Changes to a nanobody against a Limnothrix nucleotidyl transferase domain

The target, a polymerase nucleotidyl transferase domain-containing protein from an unclassified Limnothrix, possibly one domain of it: MPPLPFDVDRLITLCQAHHVCKIGLFGSMARGEATDNSDIDLVVTFDRPTSLLACIALEQALAAALDRPVDLLTEGAISPYLRNDILSELKIIYDANQDSQKLDFVNHEKIQ

The starting binder, a nanobody (VHH): EVQLVESGGGLVQAGGSLRLSCVASGITIEDNYMAWYRQPPGNERDWVATIRDTTINYADSVKGRFTVSRDNAKNTLYLQMNSLEPEDTATYYCWDSAYQIWGQGTLVTVSS

The predicted pose of the binder on its target:
């Protein structure tokens, strides 16, 4: 995957603070076709029950922190019409269940 | 219509065993991030166990006594409860992270 035009560590940290355990990237950024105007398109998995209001709050916090629009979905919110396309291009950028450096798209120091 | 339905609850003596089932319809639960919760009478809903892919985590209070399993062919999540104690008395709920949905619950009563 080409280098991403946003702070991936910041994205992961904010998502973790909101109980996200898996983050997938889709859209132009996942395809390597991002422009200066590209949104960040995410599919996330929460590790606990999460209200719609909390999801919107996370989406807004991410957009502010990363200084560009963010579209945040859960798997269940993906339109059935688009599901196959989104899942086929999905790039996993964080997965707490697979605690390994292979999931880190940037070479960050691992905290012991 | 997406639905989770728990069953298998009932009255059991302390030291006994029960197996709860959570049957999903309208969704496929294969590899979904799912959990069991329980709500003791007059109390908040407490986490019991989570299954993420092949990784299963348990609350300390149930470790060694409860076992989660999943049968993808039957689209069903199970909770095997052994060595039941009166403190395990609760309504048991299954939950799916992808769709953020709950079942309606099944009551387990453990008598001394």
């Amino acid at each position: 995957m080409p280098p991403l035009p946003f702070d991936v560590d910041r994205l992961i940290t904010l998502c973790q603070a909101h109980h996200v355990c898996k983050i997938g990237l889709f859209g132009s950024m996942a395809r390597g076709e991002a422009t200066d105007n590209s949104d960040i398109d995410l599919v996330v998995t929460f590790d606990r029950p999460t209200s719609l209001l909390a999801c919107i709050a996370l989406e807004q916090a991410l957009a502010a922190a990363l200084d560009r629009p963010v579209d945040l979905l859960t798997e269940g919110a993906i339109s059935p019409y688009l599901r196959n396309d989104i899942l086929s291009e999905l790039k996993i950028i964080y997965d707490a269940n697979q605690d390994s450096q292979k999931l880190d798209f940037v070479n960050h120091e691992k905290i012991q | 219509e997406v639905q989770l339905v728990e069953s298998g609850g009932g009255l059991v003596q302390a030291g006994g065993s029960l197996r709860l089932s959570c049957v999903a319809s309208g969704i496929t639960i294969e590899d979904n991030y799912m959990a069991w919760y329980r709500q003791p009478p007059g109390n908040e809903r407490d986490w019991v166990a989570t299954i993420r892919d092949t990784t299963i985590n348990y609350a300390d209070s149930v470790k060694g006594r409860f076992t989660v399993s999943r049968d993808n062919a039957k689209n069903t999540l199970y909770l095997q409860m052994n060595s039941l104690e009166p403190e395990d008395t609760a309504t048991y709920y299954c939950w799916d992270s992808a769709y953020q949905i709950w079942g309606q619950g099944t009551l387990v009563t453990v008598s001394s």

The site centers on the target's stretch from Thr45 to Thr50, with Cys21, Asn97, the segment from Thr74 to Gly76, and Arg83 around it. The nanobody meets it with all three CDRs and with framework residues Tyr37 and Trp102. Numbering is sequential along each chain rather than by an antibody scheme.

All structures and binding effects here are inferred by computation, not observed. Each variant is built on and compared with the baseline, the best design up to that point. Changes are always in the binder.

Following a change to threonine in place of Asp53, methionine in place of Ala98 and arginine in place of Tyr99, the complex is predicted to be far less stable. In the baseline, Asp53 only grazes the target's Asn97. Ala98 rests on the target's Glu75 and bonds backbone to backbone with its Gly76, which Tyr99 also covers. The variant has no reliable pose, but longer side chains could plausibly disturb so close an approach.

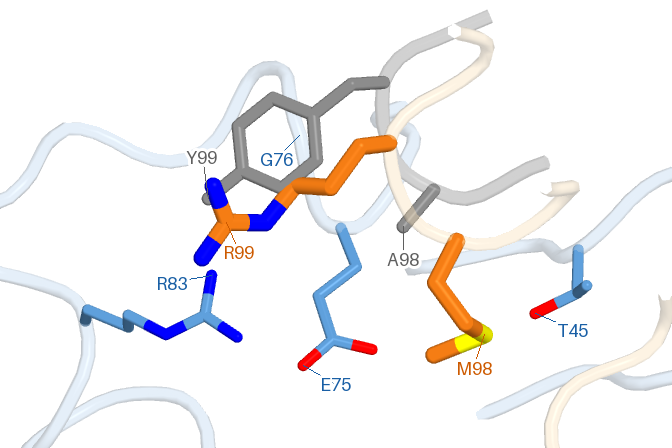
Met98 and Arg99 near the target's Glu75, Gly76 and Arg83, with old side chains gray, new ones orange and target residues blue. Each close-up shows one of several predicted models, with close polar atoms joined by dashes; only those that persist from model to model count as bonds in the text.

Due to lysine in place of Arg52 and phenylalanine in place of Asp53, the modelled interaction is badly undermined. Arg52 lies against the target's Asn97 and hydrogen-bonds to it through its own backbone. Lys52 instead forms a salt bridge with the target's Asp47, while Phe53 takes up contact with Asn97. The lost hydrogen bond may matter more than the new charge pair, which at an exposed surface competes with water.

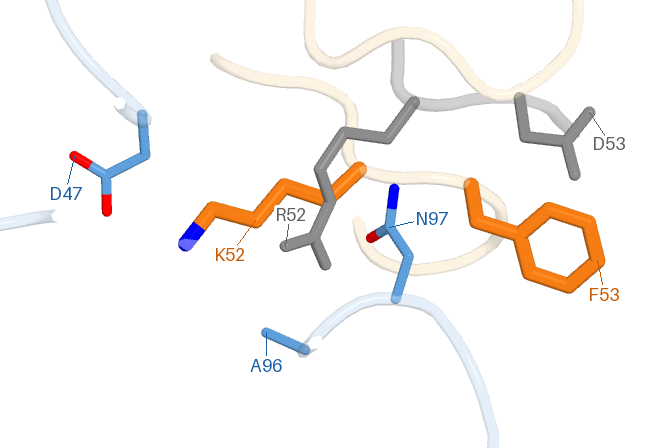
Lys52 and Phe53 with the target's Asp47, Ala96 and Asn97.

Next come isoleucine in place of Asp53, lysine in place of Trp95 and threonine in place of Gln100, with binding predicted to be far looser than the baseline's. Trp95 spreads across the target's Asp47, Arg48 and Pro49, and Gln100 touches the target's Thr50 and hydrogen-bonds to its backbone. No dependable pose emerges. Lysine lacks the indole's broad face, and threonine may be too short to make glutamine's bond.

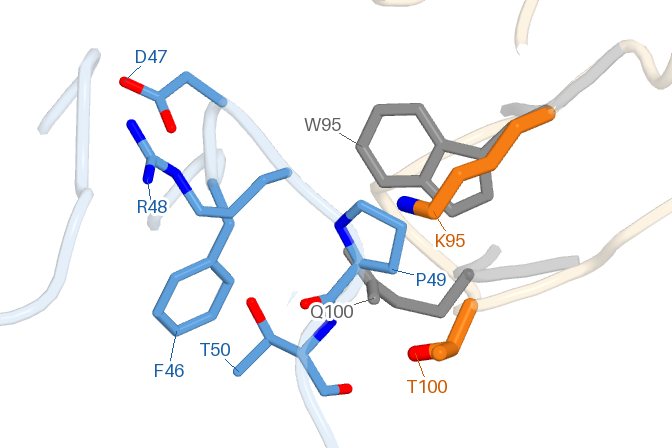
Lys95 and Thr100, laid onto the earlier pose, beside target residues Phe46 to Thr50.

The thing to know about leucine in place of Tyr99 and histidine in place of Gln100 is that they are expected to weaken the interaction greatly. The model cannot place this variant with confidence. Glycine leaves the target's backbone exposed at position 76, and a flat ring probably covers it better than branched leucine. Histidine can hydrogen-bond, but lacks glutamine's flexibility in reaching the target's Thr50.

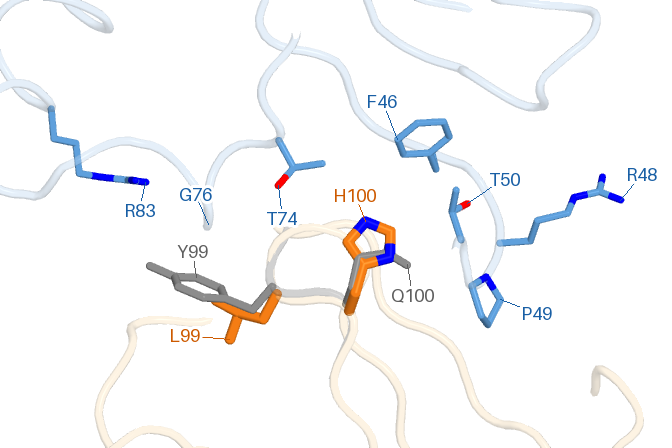
Leu99 and His100, laid onto the earlier pose, near the target's Pro49, Thr50 and Gly76.

With valine in place of Thr28, aspartate in place of Asn32 and asparagine in place of Arg52, the predicted complex is more stable, and this variant becomes the baseline. Positions 28 and 32 make no lasting target contact before or after. Asn52 still lies against the target's Asn97, though without the backbone hydrogen bond, and the pose shifts. A compact neutral side chain may settle there more easily than arginine, but the contacts do not single out a cause.

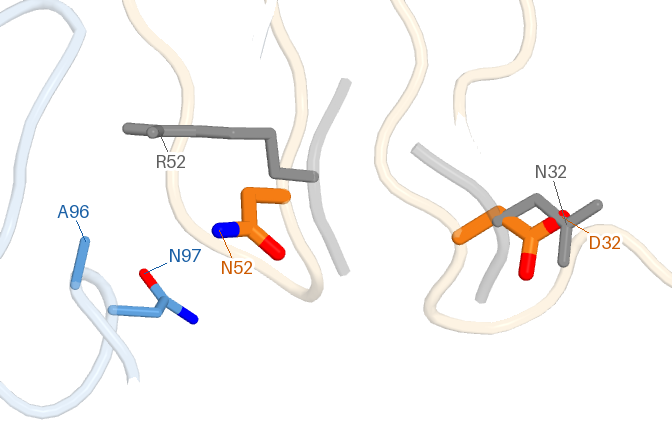
Asn52 and Asp32, shown with the target's Ala96 and Asn97.

Due to asparagine in place of Asp31 and leucine in place of Tyr33, the computed interaction is reinforced, and both changes are carried forward. Position 31 stays clear of the target. Tyr33 touches the target's Cys21, Thr45 and Asp47 and hydrogen-bonds to the Asp47 backbone, whereas Leu33 keeps only the packing on Thr45 and Asp47. Lost contacts do not explain a gain. The smaller side chain may let its neighbors seat better, or removing the charge at 31 may help.

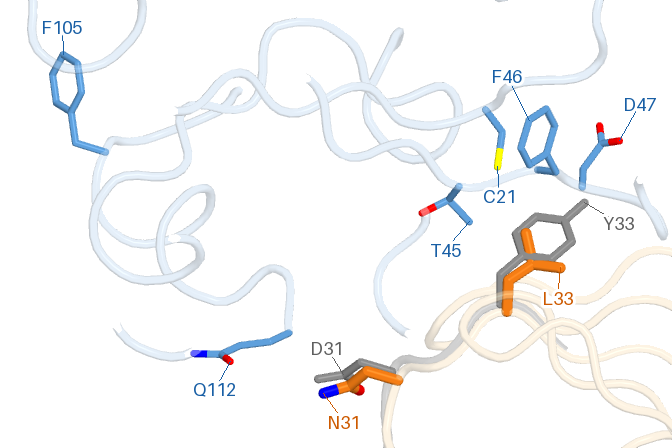
Leu33 and Asn31, shown with the target's Cys21, Thr45 and Asp47.

Tyrosine in place of Trp95 and aspartate in place of Ser97 give a variant that is probably far looser than the baseline, by prediction. The binder's Ser97 hydrogen-bonds to the backbone of the target's Phe46, and the variant finds no trustworthy pose. Aspartate cannot normally donate a hydrogen bond as serine can, and it brings negative charge toward the target's Asp47. Tyrosine, though aromatic, offers less surface than tryptophan.

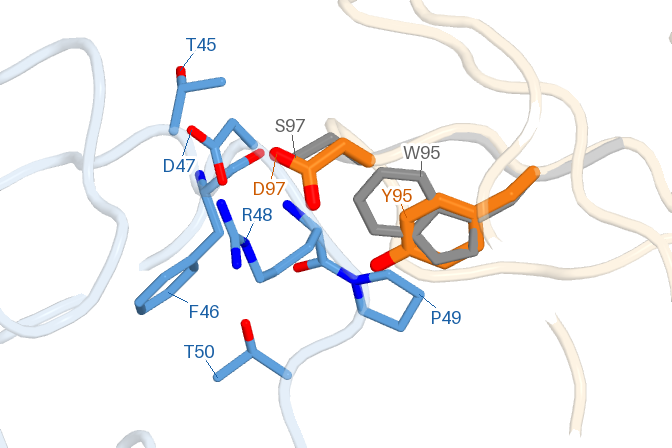
Tyr95 and Asp97, laid onto the earlier pose, beside target residues Thr45 to Thr50.

Leucine in place of Trp95, glutamine in place of Ala98 and leucine in place of Gln100 are predicted to weaken the interaction severely. In this baseline, the backbone of Ala98 bonds to the target's Thr74 as well as Gly76. The variant's placement is uncertain, and each change is suspect: Leu95 has less area to lay on the target's Pro49, Gln98 adds bulk, and the Leu100 side chain cannot hydrogen-bond.

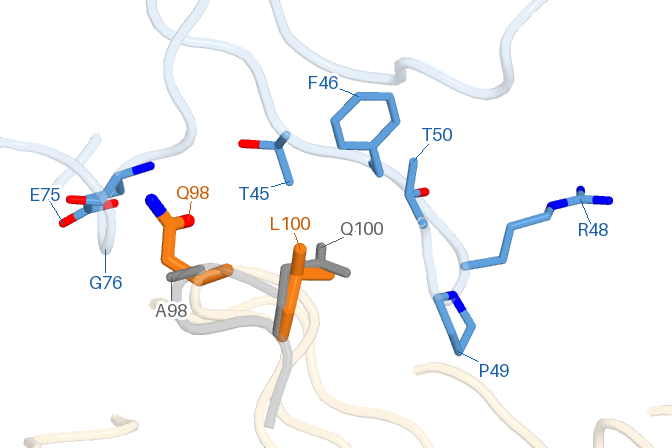
Gln98 and Leu100, laid onto the earlier pose, near the target's Thr50, Glu75 and Gly76.

Following a return to tyrosine in place of Leu33, with arginine in place of Ala98, the modelled complex is much less stable. No settled pose shows what becomes of Leu33's packing on the target's Thr45 and Asp47. Tyrosine is compatible with the starting pose, so arginine is the likelier culprit, even though it might seem a natural partner for the target's Glu75.

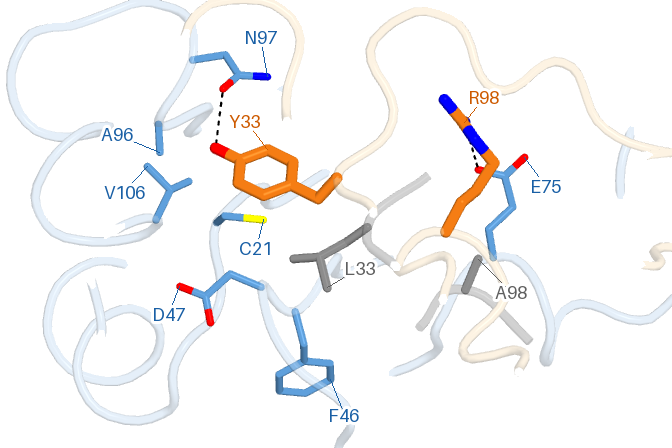
Tyr33 and Arg98 with the target's Cys21, Asp47 and Glu75.

Due to alanine in place of Asn31, arginine in place of Asn52 and tyrosine in place of Asp53, the predicted interaction is undermined. Position 31 still makes no steady contact. The backbone hydrogen bond that Asn52 has by now formed with the target's Asn97 disappears. Arg52 touches Asn97 and gains a salt bridge with the target's Asp95, but comes close to its positively charged Lys22. Tyr53 reaches the target's Leu103, and the pose shifts. Repulsion and displacement may together outweigh the new contacts.

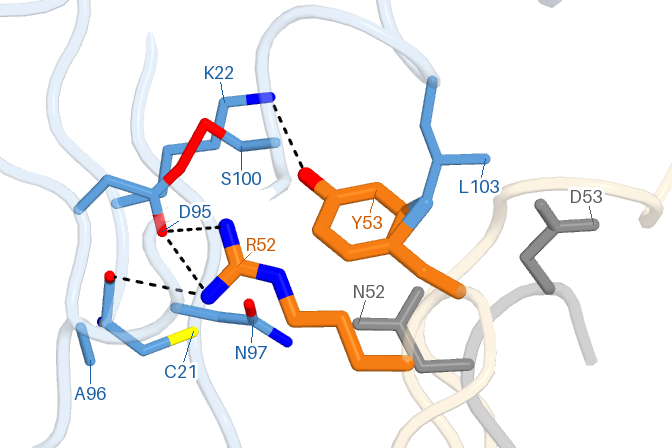
Arg52 and Tyr53 with the target's Lys22, Asp95, Asn97 and Leu103.

Arginine in place of both Ala98 and Tyr99 is predicted to bind far more loosely than the baseline. Arg98 keeps the contact with the target's Glu75 and the backbone bond with Gly76, but loses the bond to Thr74 and gains no salt bridge. Arg99 only brushes Gly76. Elsewhere, the binder's Thr55 loses its hydrogen bond to the target's Asn97, suggesting that the disturbance spreads beyond CDR3. The binder's Asp32 is no longer near the like charge of Glu75, but that relief evidently does not compensate.

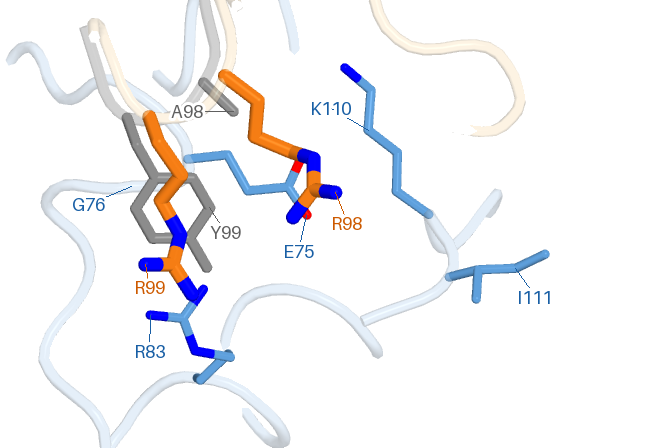
Arg98 and Arg99 with the target's Glu75, Gly76 and Arg83.

The thing to know about aspartate in place of Trp95 and leucine in place of Ala98 is that they sharply weaken the computed interaction. No convincing pose remains. Aspartate would put a small acid where a large ring covers the target's Asp47, Arg48 and Pro49, and leucine may crowd the backbone pairing with its Gly76.

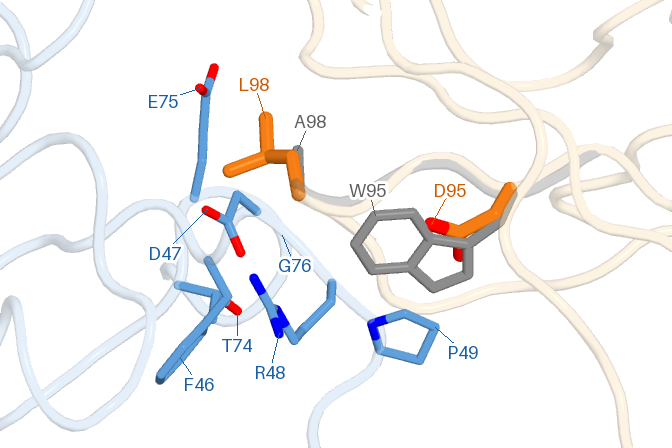
Asp95 and Leu98, laid onto the earlier pose, near the target's Asp47, Pro49, Glu75 and Gly76.

With asparagine in place of Thr50 and aspartate in place of Trp95, the complex is predicted to be far less stable. The binder's Thr50 has only marginal contact with the target's Asp47, yet the variant cannot be placed reliably even with Ala98 intact. This points toward the loss of tryptophan, without clearing the change at 50.

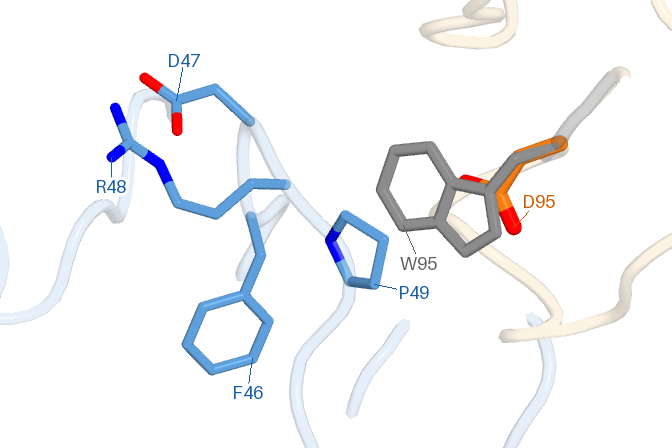
Asp95, laid onto the earlier pose, beside target residues Phe46 to Pro49.

Due to tyrosine in place of Leu33, histidine in place of Thr55 and glutamine in place of Trp95, the modelled interaction is heavily undermined. The changes touch all three CDRs and leave the pose unresolved. Histidine may be unable to reproduce Thr55's hydrogen bond to the target's Asn97, and glutamine has no ring to stack on its Pro49.

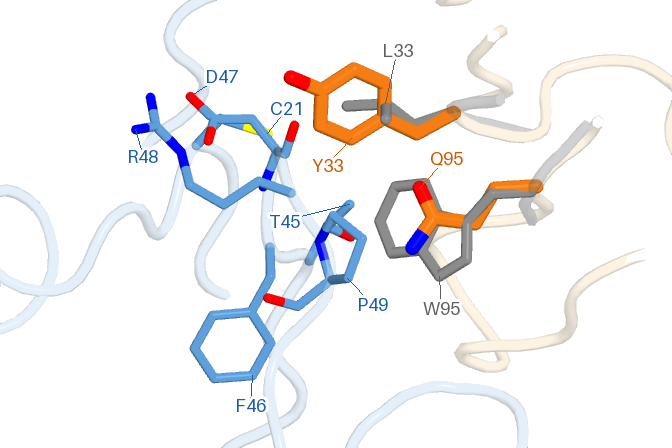
Tyr33 and Gln95, laid onto the earlier pose, near the target's Cys21, Thr45, Asp47 and Pro49.

Isoleucine in place of Leu33 and asparagine in place of Tyr99 make for a much looser predicted fit than the baseline's. Ile33 keeps the contact with the target's Thr45 but loses Asp47, and Asn99 hardly reaches the target's Gly76. The hydrogen bond from Thr55 to the target's Asn97 also goes. Isoleucine branches closer to the backbone than leucine, so shape may matter at 33, although the missing ring at 99 could equally be responsible.

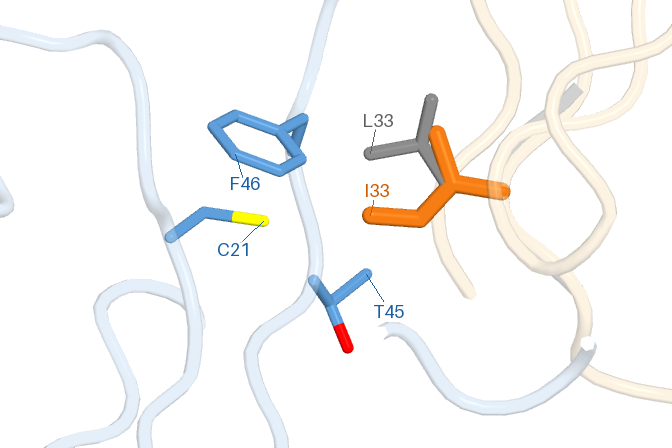
Ile33 near the target's Cys21, Thr45 and Phe46, with the old binder laid onto the new pose.

Glycine in place of Asn31, leucine in place of Ser97 and threonine in place of Ala98 are expected to weaken the interaction greatly. Asn31 has no steady contact to lose, and the variant yields no firm pose. Leucine removes the hydroxyl that bonds to the target's Phe46 backbone, while even threonine's modest branch may be awkward against its Glu75.

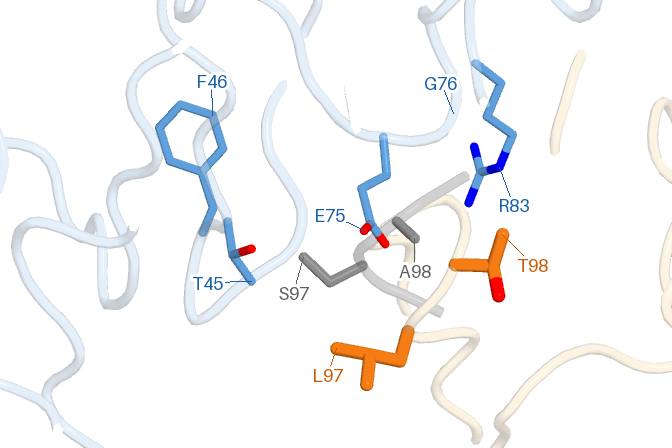
Leu97 and Thr98 with the target's Thr45, Phe46, Glu75 and Gly76.

Following a change to arginine in place of Thr50 and leucine in place of Ser97, the computed complex is far less stable. Arginine might in principle pair with the target's Asp47, but there is no credible pose to support that. Leucine again could leave the target's Phe46 backbone without its hydrogen-bond partner.

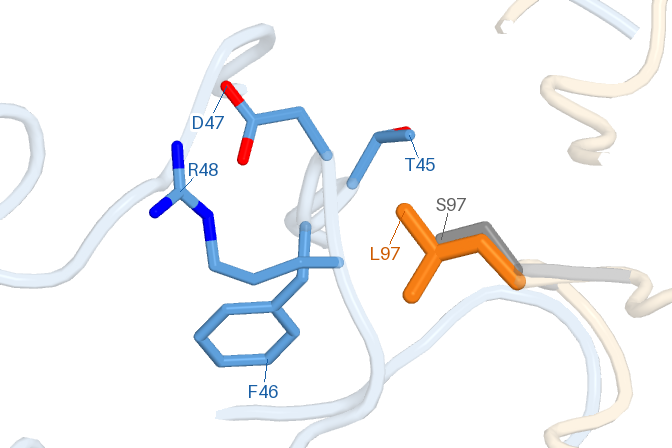
Leu97, laid onto the earlier pose, beside target residues Thr45 to Arg48.

Due to arginine in place of both Ser97 and Tyr99, the predicted interaction is severely undermined. The binder's position is again uncertain. Arginine donates hydrogen bonds, but is probably too long to meet the target's Phe46 backbone as serine does. The pair also removes the ring over the target's Gly76 and adds positive charge to a site that includes Arg48 and Arg83.

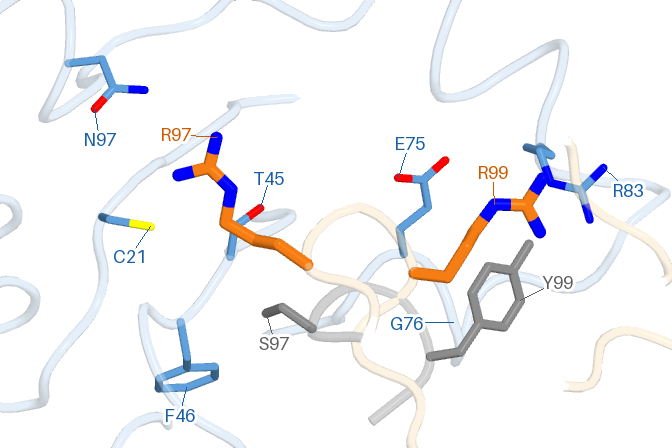
Arg97 and Arg99 with the target's Phe46, Gly76 and Arg83.

Glycine in place of Asp53 and arginine in place of Asn57 are predicted to bind more tightly than the baseline, and both are kept. Position 53 only skims the target's Asn97 before and after, and position 57 has no steady contact, so the contacts do not account for the gain. Glycine may ease the CDR2 turn, or the added net positive charge may suit the target's acidic residues.

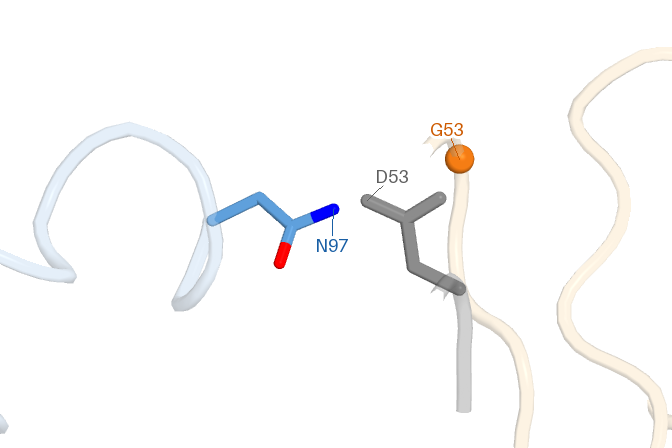
Gly53 beside the target's Asn97.

This variant is the best design overall, with a confidently modelled interface and predicted binding far better than the start. It carries Val28, Asn31, Asp32, Leu33, Asn52, Gly53 and Arg57: EVQLVESGGGLVQAGGSLRLSCVASGIVIENDLMAWYRQPPGNERDWVATINGTTIRYADSVKGRFTVSRDNAKNTLYLQMNSLEPEDTATYYCWDSAYQIWGQGTLVTVSS

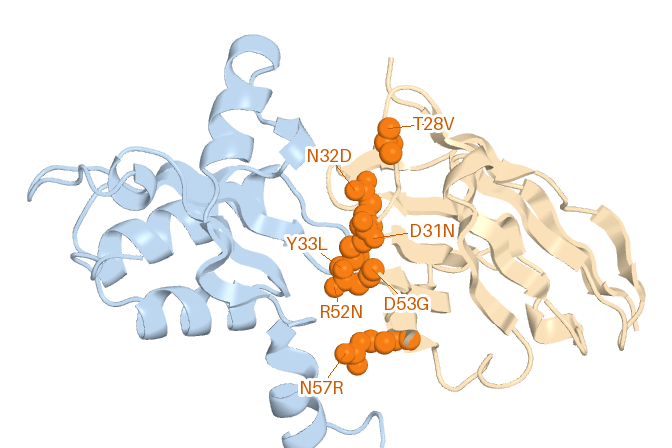
The final complex, with the target pale blue, the binder pale orange and side chains that differ from the start as orange spheres.

For this target, the predictions favor keeping the starting CDR3. That means a broad aromatic at Trp95 over the target's Asp47 to Pro49, with framework Tyr37 and Trp102 also on Pro49. It means a small hydroxyl at Ser97 and a flexible amide at Gln100, bonding to the target's backbone at Phe46 and Thr50. It also means a minimal side chain at Ala98 against the target's Glu75, and a flat ring at Tyr99 over its Gly76. Every variant that alters these CDR3 positions fares far worse, though no change is tested alone.

In CDR1 and CDR2, the predictions favor compact residues: Leu33 on the target's Thr45 and Asp47, and Asn52 and Thr55 hydrogen-bonding to its Asn97, with glycine at 53. They disfavor bulk at 53, 97 and 98, and long positive side chains at 52 or in CDR3, even when a salt bridge appears. The binder's Asp32 remains close to the like charge of the target's Glu75, and whether neutralizing it in this design would help is untested.